Side-Chain Swaps in a Nanobody Against Aspartate Carbamoyltransferase

The starting design is a 118-residue nanobody modelled against aspartate carbamoyltransferase from Sphingomonas sp. 28-62-11, possibly one domain of it. Every structure here is computed, and every outcome rests on prediction, not on measured affinity.

Target: MGFDLDRTLHTFAPKRDGGVLTVTSRDGDARQVESVRGHLEYQAKAFSGGDWANPVQIHGADMPGLAELMAARGKLTVTYRPIARGGKITFVTANTKINAALHQWFEAQNSDHGKHAGH

Starting nanobody: QVQLQESGGGLVQAGGSLRLSCAGSGRTSSIYDMAWFRQAPGKEREFVSSIIWSTGRTVYRDSVKGRFTIARDNAANAVYLQMNSLKPEDTAVYYCAAMDSKTFAVYWGQGTQVTVSS

Computed backbone of the complex, before any changes:
Amino acid sequence: MGFDLDRTLHTFAPKRDGGVLTVTSRDGDARQVESVRGHLEYQAKAFSGGDWANPVQIHGADMPGLAELMAARGKLTVTYRPIARGGKITFVTANTKINAALHQWFEAQNSDHGKHAGH
Amino acid sequence: QVQLQESGGGLVQAGGSLRLSCAGSGRTSSIYDMAWFRQAPGKEREFVSSIIWSTGRTVYRDSVKGRFTIARDNAANAVYLQMNSLKPEDTAVYYCAAMDSKTFAVYWGQGTQVTVSS
């Protein structure tokens, strides 16, 4: 089971002390929603454990914000929650360098998604 | 569809070693990464280690770094977790996971018990 990225809406919202990543199904299809939620829960647990491999593959390991996120250890709290039609991952940190890195990562994600035309 | 089967768990004394294996079958051609997670009784499942299938790049949870080694065998569709210098806190059910790069589907194995006695 999986989901079609083109049938989703991604929102990367920076916050004062963290950020929120939201992924929802555009059409609310139950299988799509279930798959999005399973993926986000997996990803949140991976982030929480220091695994940022998916973003590293997409942007490369030399992206400055990503290196700090991989090294954040226990200074970044990452939690998953289901929401209507999808799920969200909430990032919380009191560390200003990690927060800046998270916002850099968010900006890169927003830029990449803005570059995807044709779907 | 991807099926994952773990093996190699068991009972071991503190300081000992175990090697876990995870064999994948089914539609594995677009697997992005494979990972090990663990779940101790009464706790949430937690990340242990991962490997990107195409590049071999690895990540480790801090508490296992230097003690555990993840490795892949692309021809066998398998990953391994070499666990050295085991501690009682490593006691858990260990789960293999794989994520598909095209569908973002996550597949889980059934788990294998690792028990480290003091």

Numbering runs sequentially along each chain, with no antibody scheme. The nanobody lays its CDR3 and framework against a target helix: binder Met99 touches target His39 and Tyr42, and binder Phe37, Val106 and Trp108 also meet that tyrosine. CDR1 and CDR2 face the target loop around Asp51 and Ala53. Binder Glu44 and Asp62 form salt bridges with target Lys45 and Arg73. Each trial alters the best design so far, called the parent.

1. What happens with M99W/K102R in CDR3? Binder Met99 rests against target His39 and Tyr42, while binder Lys102 only grazes target Phe3. The variant is predicted to bind far worse, and the parent stays. No reliable pose emerges. A rigid indole may crowd the helix, but the two swaps cannot be judged separately.

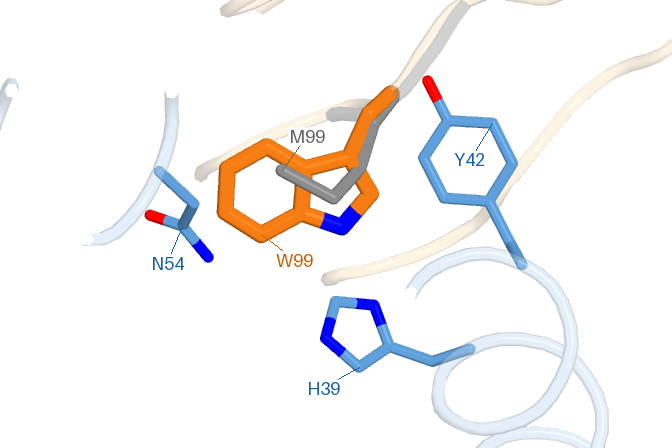
M99W laid onto the parent's pose near target His39, Tyr42 and Asn54, with the old side chain gray, the new one orange and target residues blue. Throughout, dashed lines are the polar contacts of just the one model drawn; the discussion ignores those that don't recur across predictions.

2. How does M99H fare, with a smaller ring replacing the methionine beside target His39 and Tyr42? Predicted binding is sharply reduced. The histidine keeps both neighbours and hydrogen-bonds to target His39 and Asn54, so the contacts alone do not explain the loss. Perhaps burying a stiff, polar ring costs more than those bonds repay.

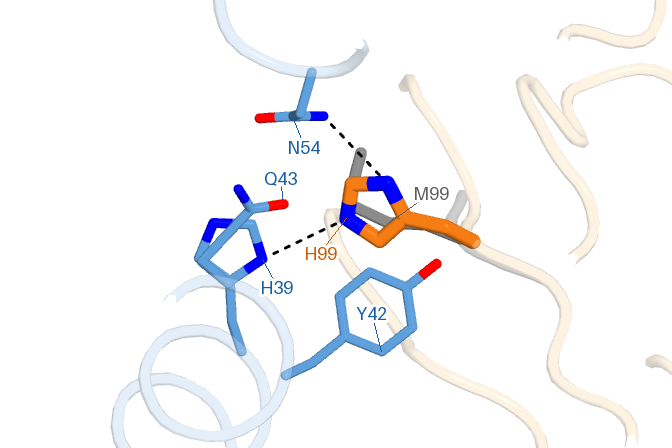
M99H with target His39, Tyr42, Gln43 and Asn54.

3. What does I52D do in CDR2, where the isoleucine leans on target Ala53 and Gln57? It is expected to enhance affinity and becomes the parent. The aspartate makes no lasting contact, but its surroundings adjust: binder Asp33 reaches target Ala53 and binder Val59 meets target Gly50, while binder Tyr32 loses a hydrogen bond. The gain may come from removing an awkward branched side chain.

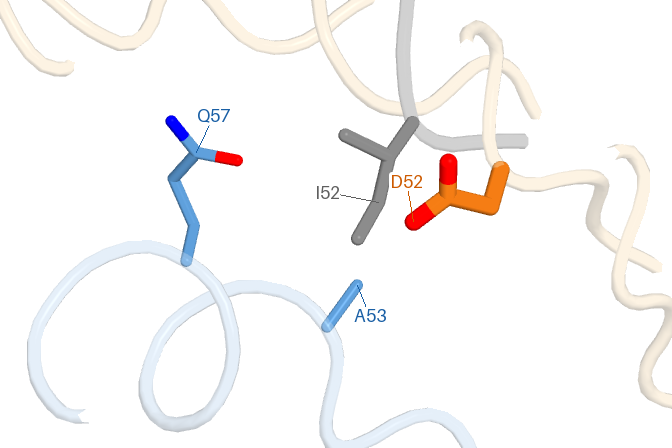
I52D with target Ala53 and Gln57.

4. What follows from S50L/F104L/A105G? Binder Ser50 hydrogen-bonds to target Asp51, binder Phe104 lies against target Phe3, Leu5 and His39, and binder Ala105 touches target Met1. The trio is predicted to bind much worse and is dropped. The model finds no convincing placement. Losing a hydroxyl, losing an aromatic ring and loosening the backbone could each contribute.

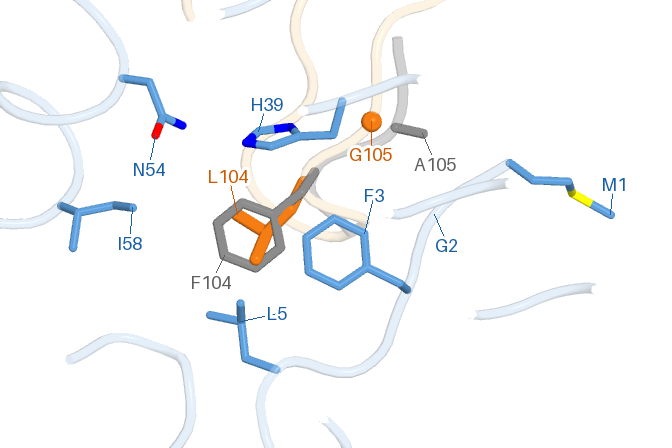
F104L and A105G laid onto the parent's pose, with target residues including Met1, Phe3, Leu5 and His39.

5. And D52W/S101A? Binder Asp52 has no stable partner, and binder Ser101 touches target Gln57. Predicted binding is improved, and both swaps carry forward. The new tryptophan hydrogen-bonds to target Asp51 and lies against target Trp52, Ala53, Val56 and Met70, while binder Ala101 keeps the serine's contact. An indole, with its broad nonpolar face and one donor, plausibly suits this patch, though this trial does not isolate it.

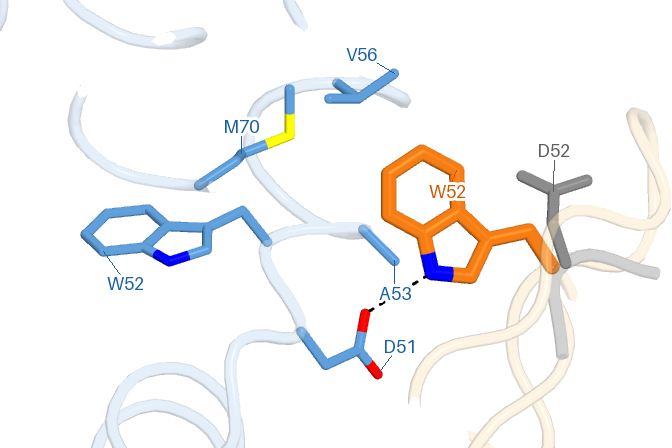
D52W with target Asp51, Trp52, Ala53, Val56 and Met70.

6. What does M99A make of the spot where methionine meets target His39 and Tyr42? Predicted binding is essentially unchanged, so the parent stays. Alanine retains only the tyrosine contact, and binder Asp33 gains a hydrogen bond to that same target residue. The long side chain seems dispensable, even though the rings tried here fared badly.

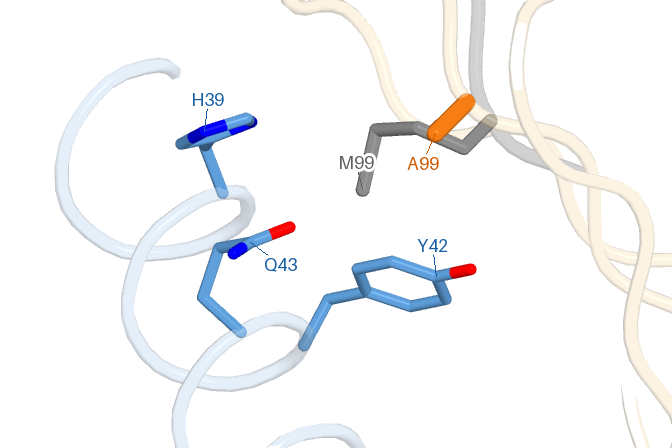
M99A with target His39, Tyr42 and Gln43.

7. What comes of S54K/M99A/F104W? Binder Ser54 has no regular contact, binder Met99 meets target His39 and Tyr42, and binder Phe104 meets target Phe3, Leu5 and His39. This combination is predicted to bind better and becomes the parent. Binder Trp104 reaches target Phe3, His10, Val23, Val36, His39, Leu40 and Pro55. Binder Lys54 touches target Ile58, and binder Tyr32 now hydrogen-bonds to target His39. Filling a largely nonpolar pocket is a likely reason, perhaps helped by the room alanine leaves, but the credit belongs to the set.

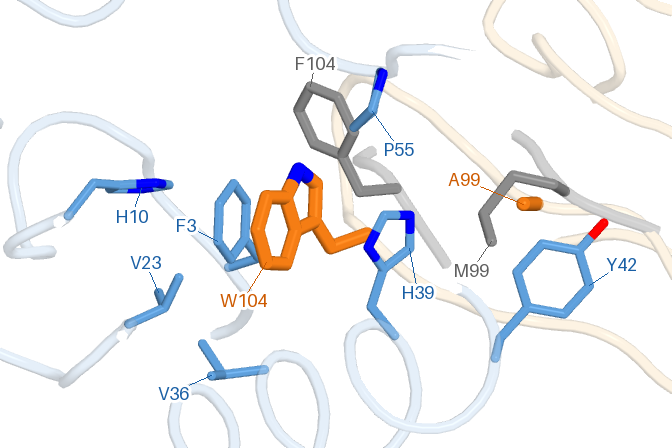
F104W and M99A with target Phe3, His10, Val23, Val36, His39, Tyr42 and Pro55.

8. Where does Y32M/D33N/W104S lead? In CDR1, Tyr32 bonds to target His39, and Asp33 bonds to target Tyr42 while sitting near the like charge of target Asp51. Binder Trp104 occupies the pocket by target Val36. The swaps are expected to reduce affinity greatly. No dependable pose remains, and any relief of charge repulsion is probably outweighed by removing two aromatic side chains.

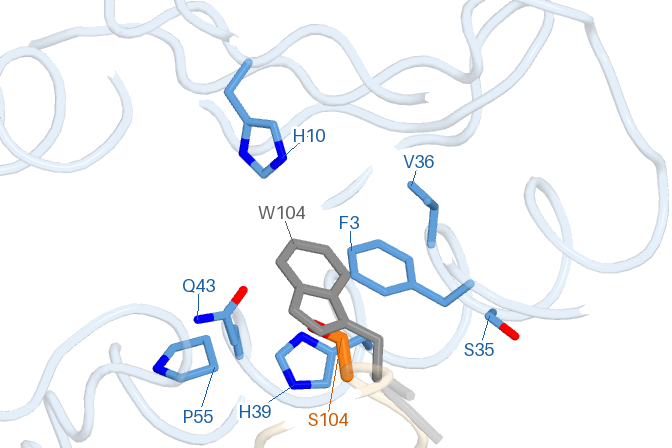
W104S laid onto the parent's pose, with target residues including Phe3, His10, Val36, His39 and Pro55.

9. What about Y32K/A99I? Binder Tyr32 spans target His39, Ala53, Asn54 and Pro55, and binder Ala99 touches target Tyr42. Predicted binding falls a long way. The lysine reaches only target Gln57. The isoleucine still meets the tyrosine, but binder Asp33 and Trp52 lose their hydrogen bonds to the target. Either the missing ring or the added branching could unsettle this cluster.

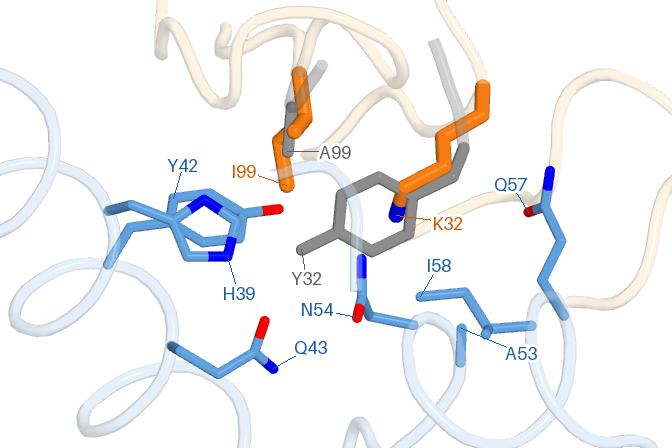
Y32K and A99I with target residues including His39, Tyr42, Ala53, Asn54 and Gln57.

10. How does S50N play out, with an amide replacing the hydroxyl that bonds to target Asp51? The design is predicted to bind far worse. Asparagine keeps that bond, yet binder Tyr32 moves off target His39 and Pro55 toward Gln43 and Gln57. The larger side chain may nudge the whole interface, which would also fit the earlier loss involving leucine here.

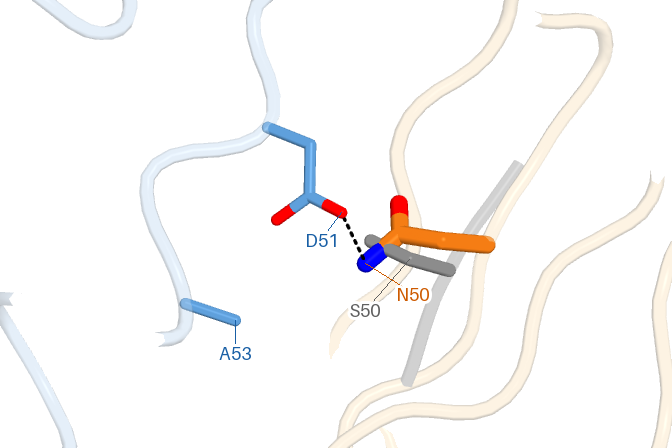
S50N with target Asp51 and Ala53.

11. What is the effect of V59M/A97W? Binder Val59 lies against target Gly50 and Asp51, and binder Ala97 against target Tyr42. Predicted binding is heavily reduced. With no trustworthy pose to inspect, crowding is only an inference: both swaps enlarge residues that already touch the target.

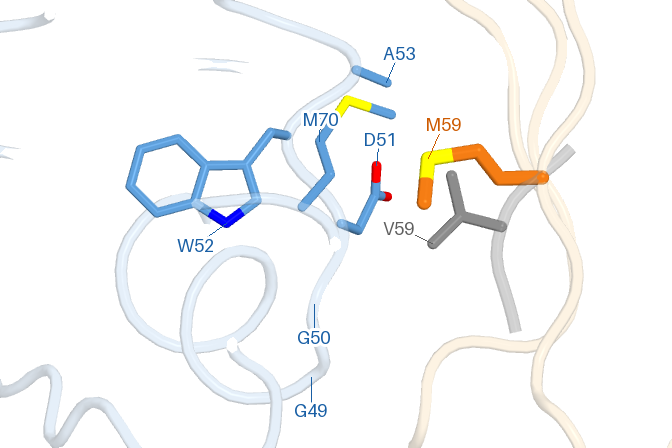
V59M with target residues including Gly50, Asp51, Trp52 and Met70.

12. How about K54G/K102S/T103L? Binder Lys54 touches target Ile58, binder Lys102 and Thr103 brush target Phe3, and the threonine also skims target Ser35. A large drop in affinity is expected. The complex no longer settles into a clear arrangement. Such light contacts hardly explain this, though altered loop shape or the loss of two positive charges might.

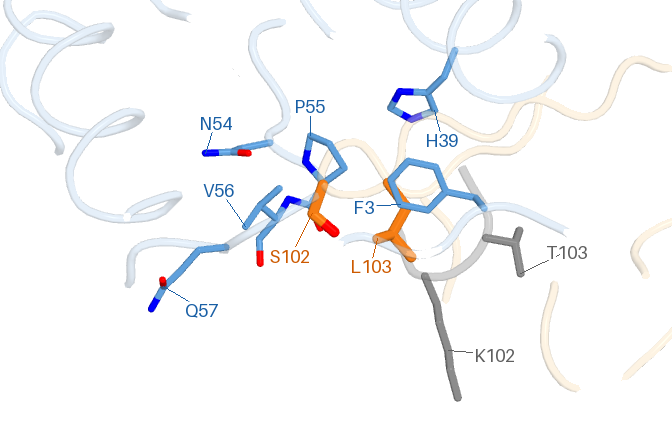
T103L and K102S laid onto the parent's pose, with target residues including Phe3, His39 and Pro55.

13. What does K102L/T103Q show, changing just the two CDR3 residues that graze target Phe3? This pair is predicted to bind much worse, leaving the parent in place. Again the pose is uncertain. One or both of the original residues may shape the loop that presents binder Trp104.

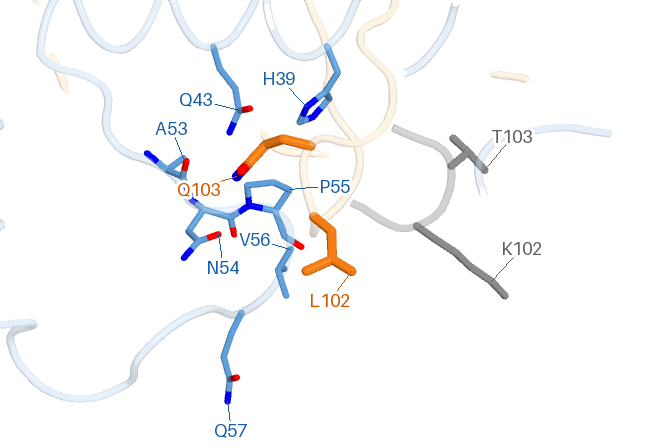
T103Q and K102L laid onto the parent's pose, with target residues including His39, Asn54, Pro55 and Gln57.

14. What does A97K do on its own, where a methyl group meets target Tyr42? It is expected to reduce affinity severely. No credible pose is found. Lysine here, like tryptophan earlier, probably lacks room, and it may also bury a charge.

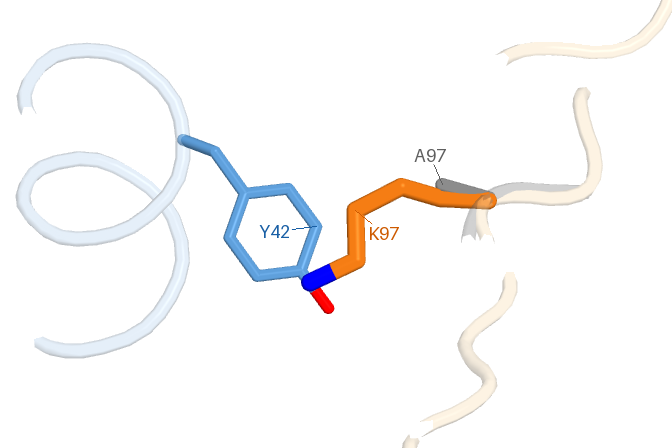
A97K laid onto the parent's pose beside target Tyr42.

15. What happens with W52I, which restores the starting residue? The binder's tryptophan bonds to target Asp51 and contacts target Trp52, Ala53, Leu66 and Met70. Predicted binding is greatly reduced, and the tryptophan stays. Isoleucine reaches only target Ala53, the pose shifts, and binder Tyr32 loses target His39 and Pro55. This single swap suggests that the indole helps hold the nanobody in position.

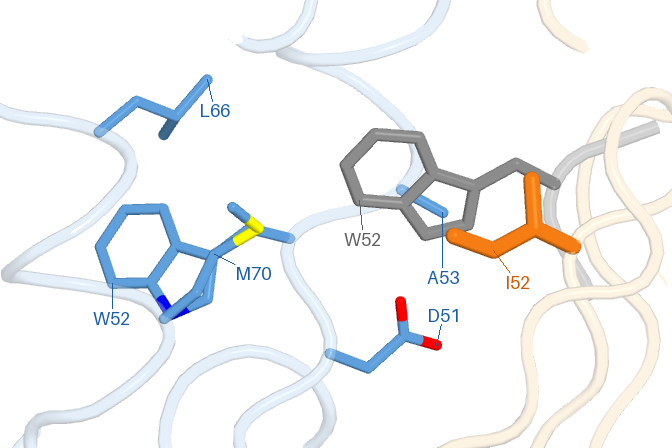
W52I with target Asp51, Trp52, Ala53, Leu66 and Met70.

16. Where does D33E/T55F/A101F take the design? Binder Asp33 bonds to target Tyr42, binder Thr55 has no settled contact, and binder Ala101 touches target Pro55. The result is predicted to bind far worse. It has no well-defined pose. All three swaps add bulk, and glutamate keeps a negative charge near target Asp51, but none can be singled out.

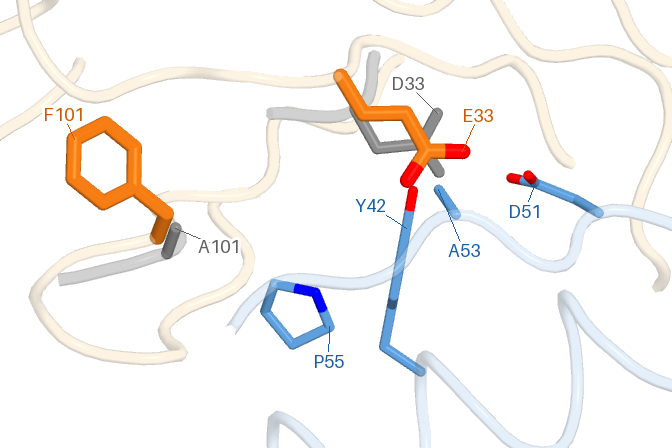
D33E and A101F laid onto the parent's pose, with target Tyr42, Asp51, Ala53 and Pro55.

17. What does T55L do at a CDR2 position with no regular target partner? Predicted binding stays about level, and the parent is kept. Leucine just grazes target Val56, while binder Tyr32, Ala101 and Trp104 lose touch with target Pro55 and other contacts form. The position seems too peripheral for this swap to matter much.

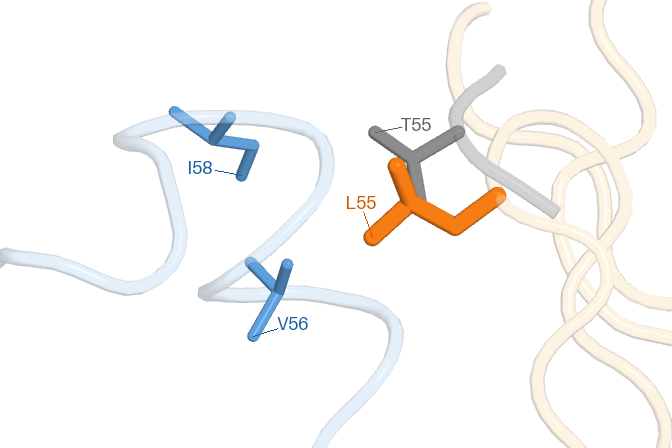
T55L with target Val56 and Ile58.

The best design overall comes from trial 7 and carries I52W/S54K/M99A/S101A/F104W relative to the start. It is predicted to bind far better than the starting nanobody, with a confidently modelled interface.

Final nanobody: QVQLQESGGGLVQAGGSLRLSCAGSGRTSSIYDMAWFRQAPGKEREFVSSIWWKTGRTVYRDSVKGRFTIARDNAANAVYLQMNSLKPEDTAVYYCAAADAKTWAVYWGQGTQVTVSS

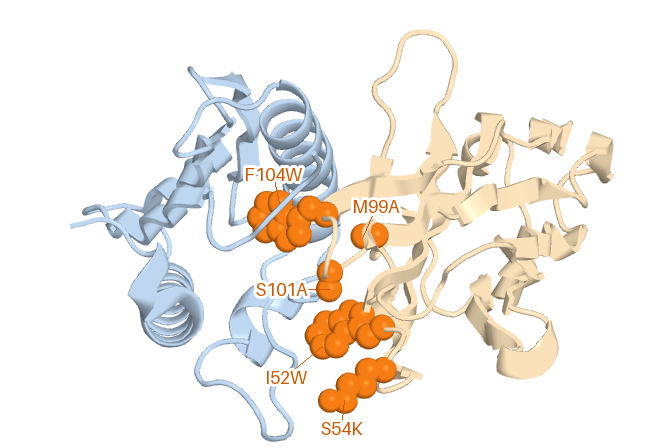
The whole final complex, with the target pale blue, the binder pale orange and side chains that differ from the start as orange spheres.

What does this target want from a binder? The predictions favor tryptophan at binder position 52, bonding to target Asp51 and reaching Leu66 and Met70. They also favor a design with tryptophan at 104, in the target pocket lined by Phe3, Val23, Val36 and Leu40, although that swap is never tried alone. Between them, binder Tyr32 and Asp33 bond to target His39 and Tyr42, while the framework supplies aromatic packing and two salt bridges.

Around these anchors, the favored binder residues are small: serine at 50 and alanine at 97, 99 and 101, with methionine also tolerated at 99. The predictions argue against enlarging 50 or 97, putting a ring at 99, returning to isoleucine at 52, or replacing Lys102 and Thr103 together. A hydrogen bond gained or kept is no guarantee of better predicted binding when the side chain that makes it fits poorly.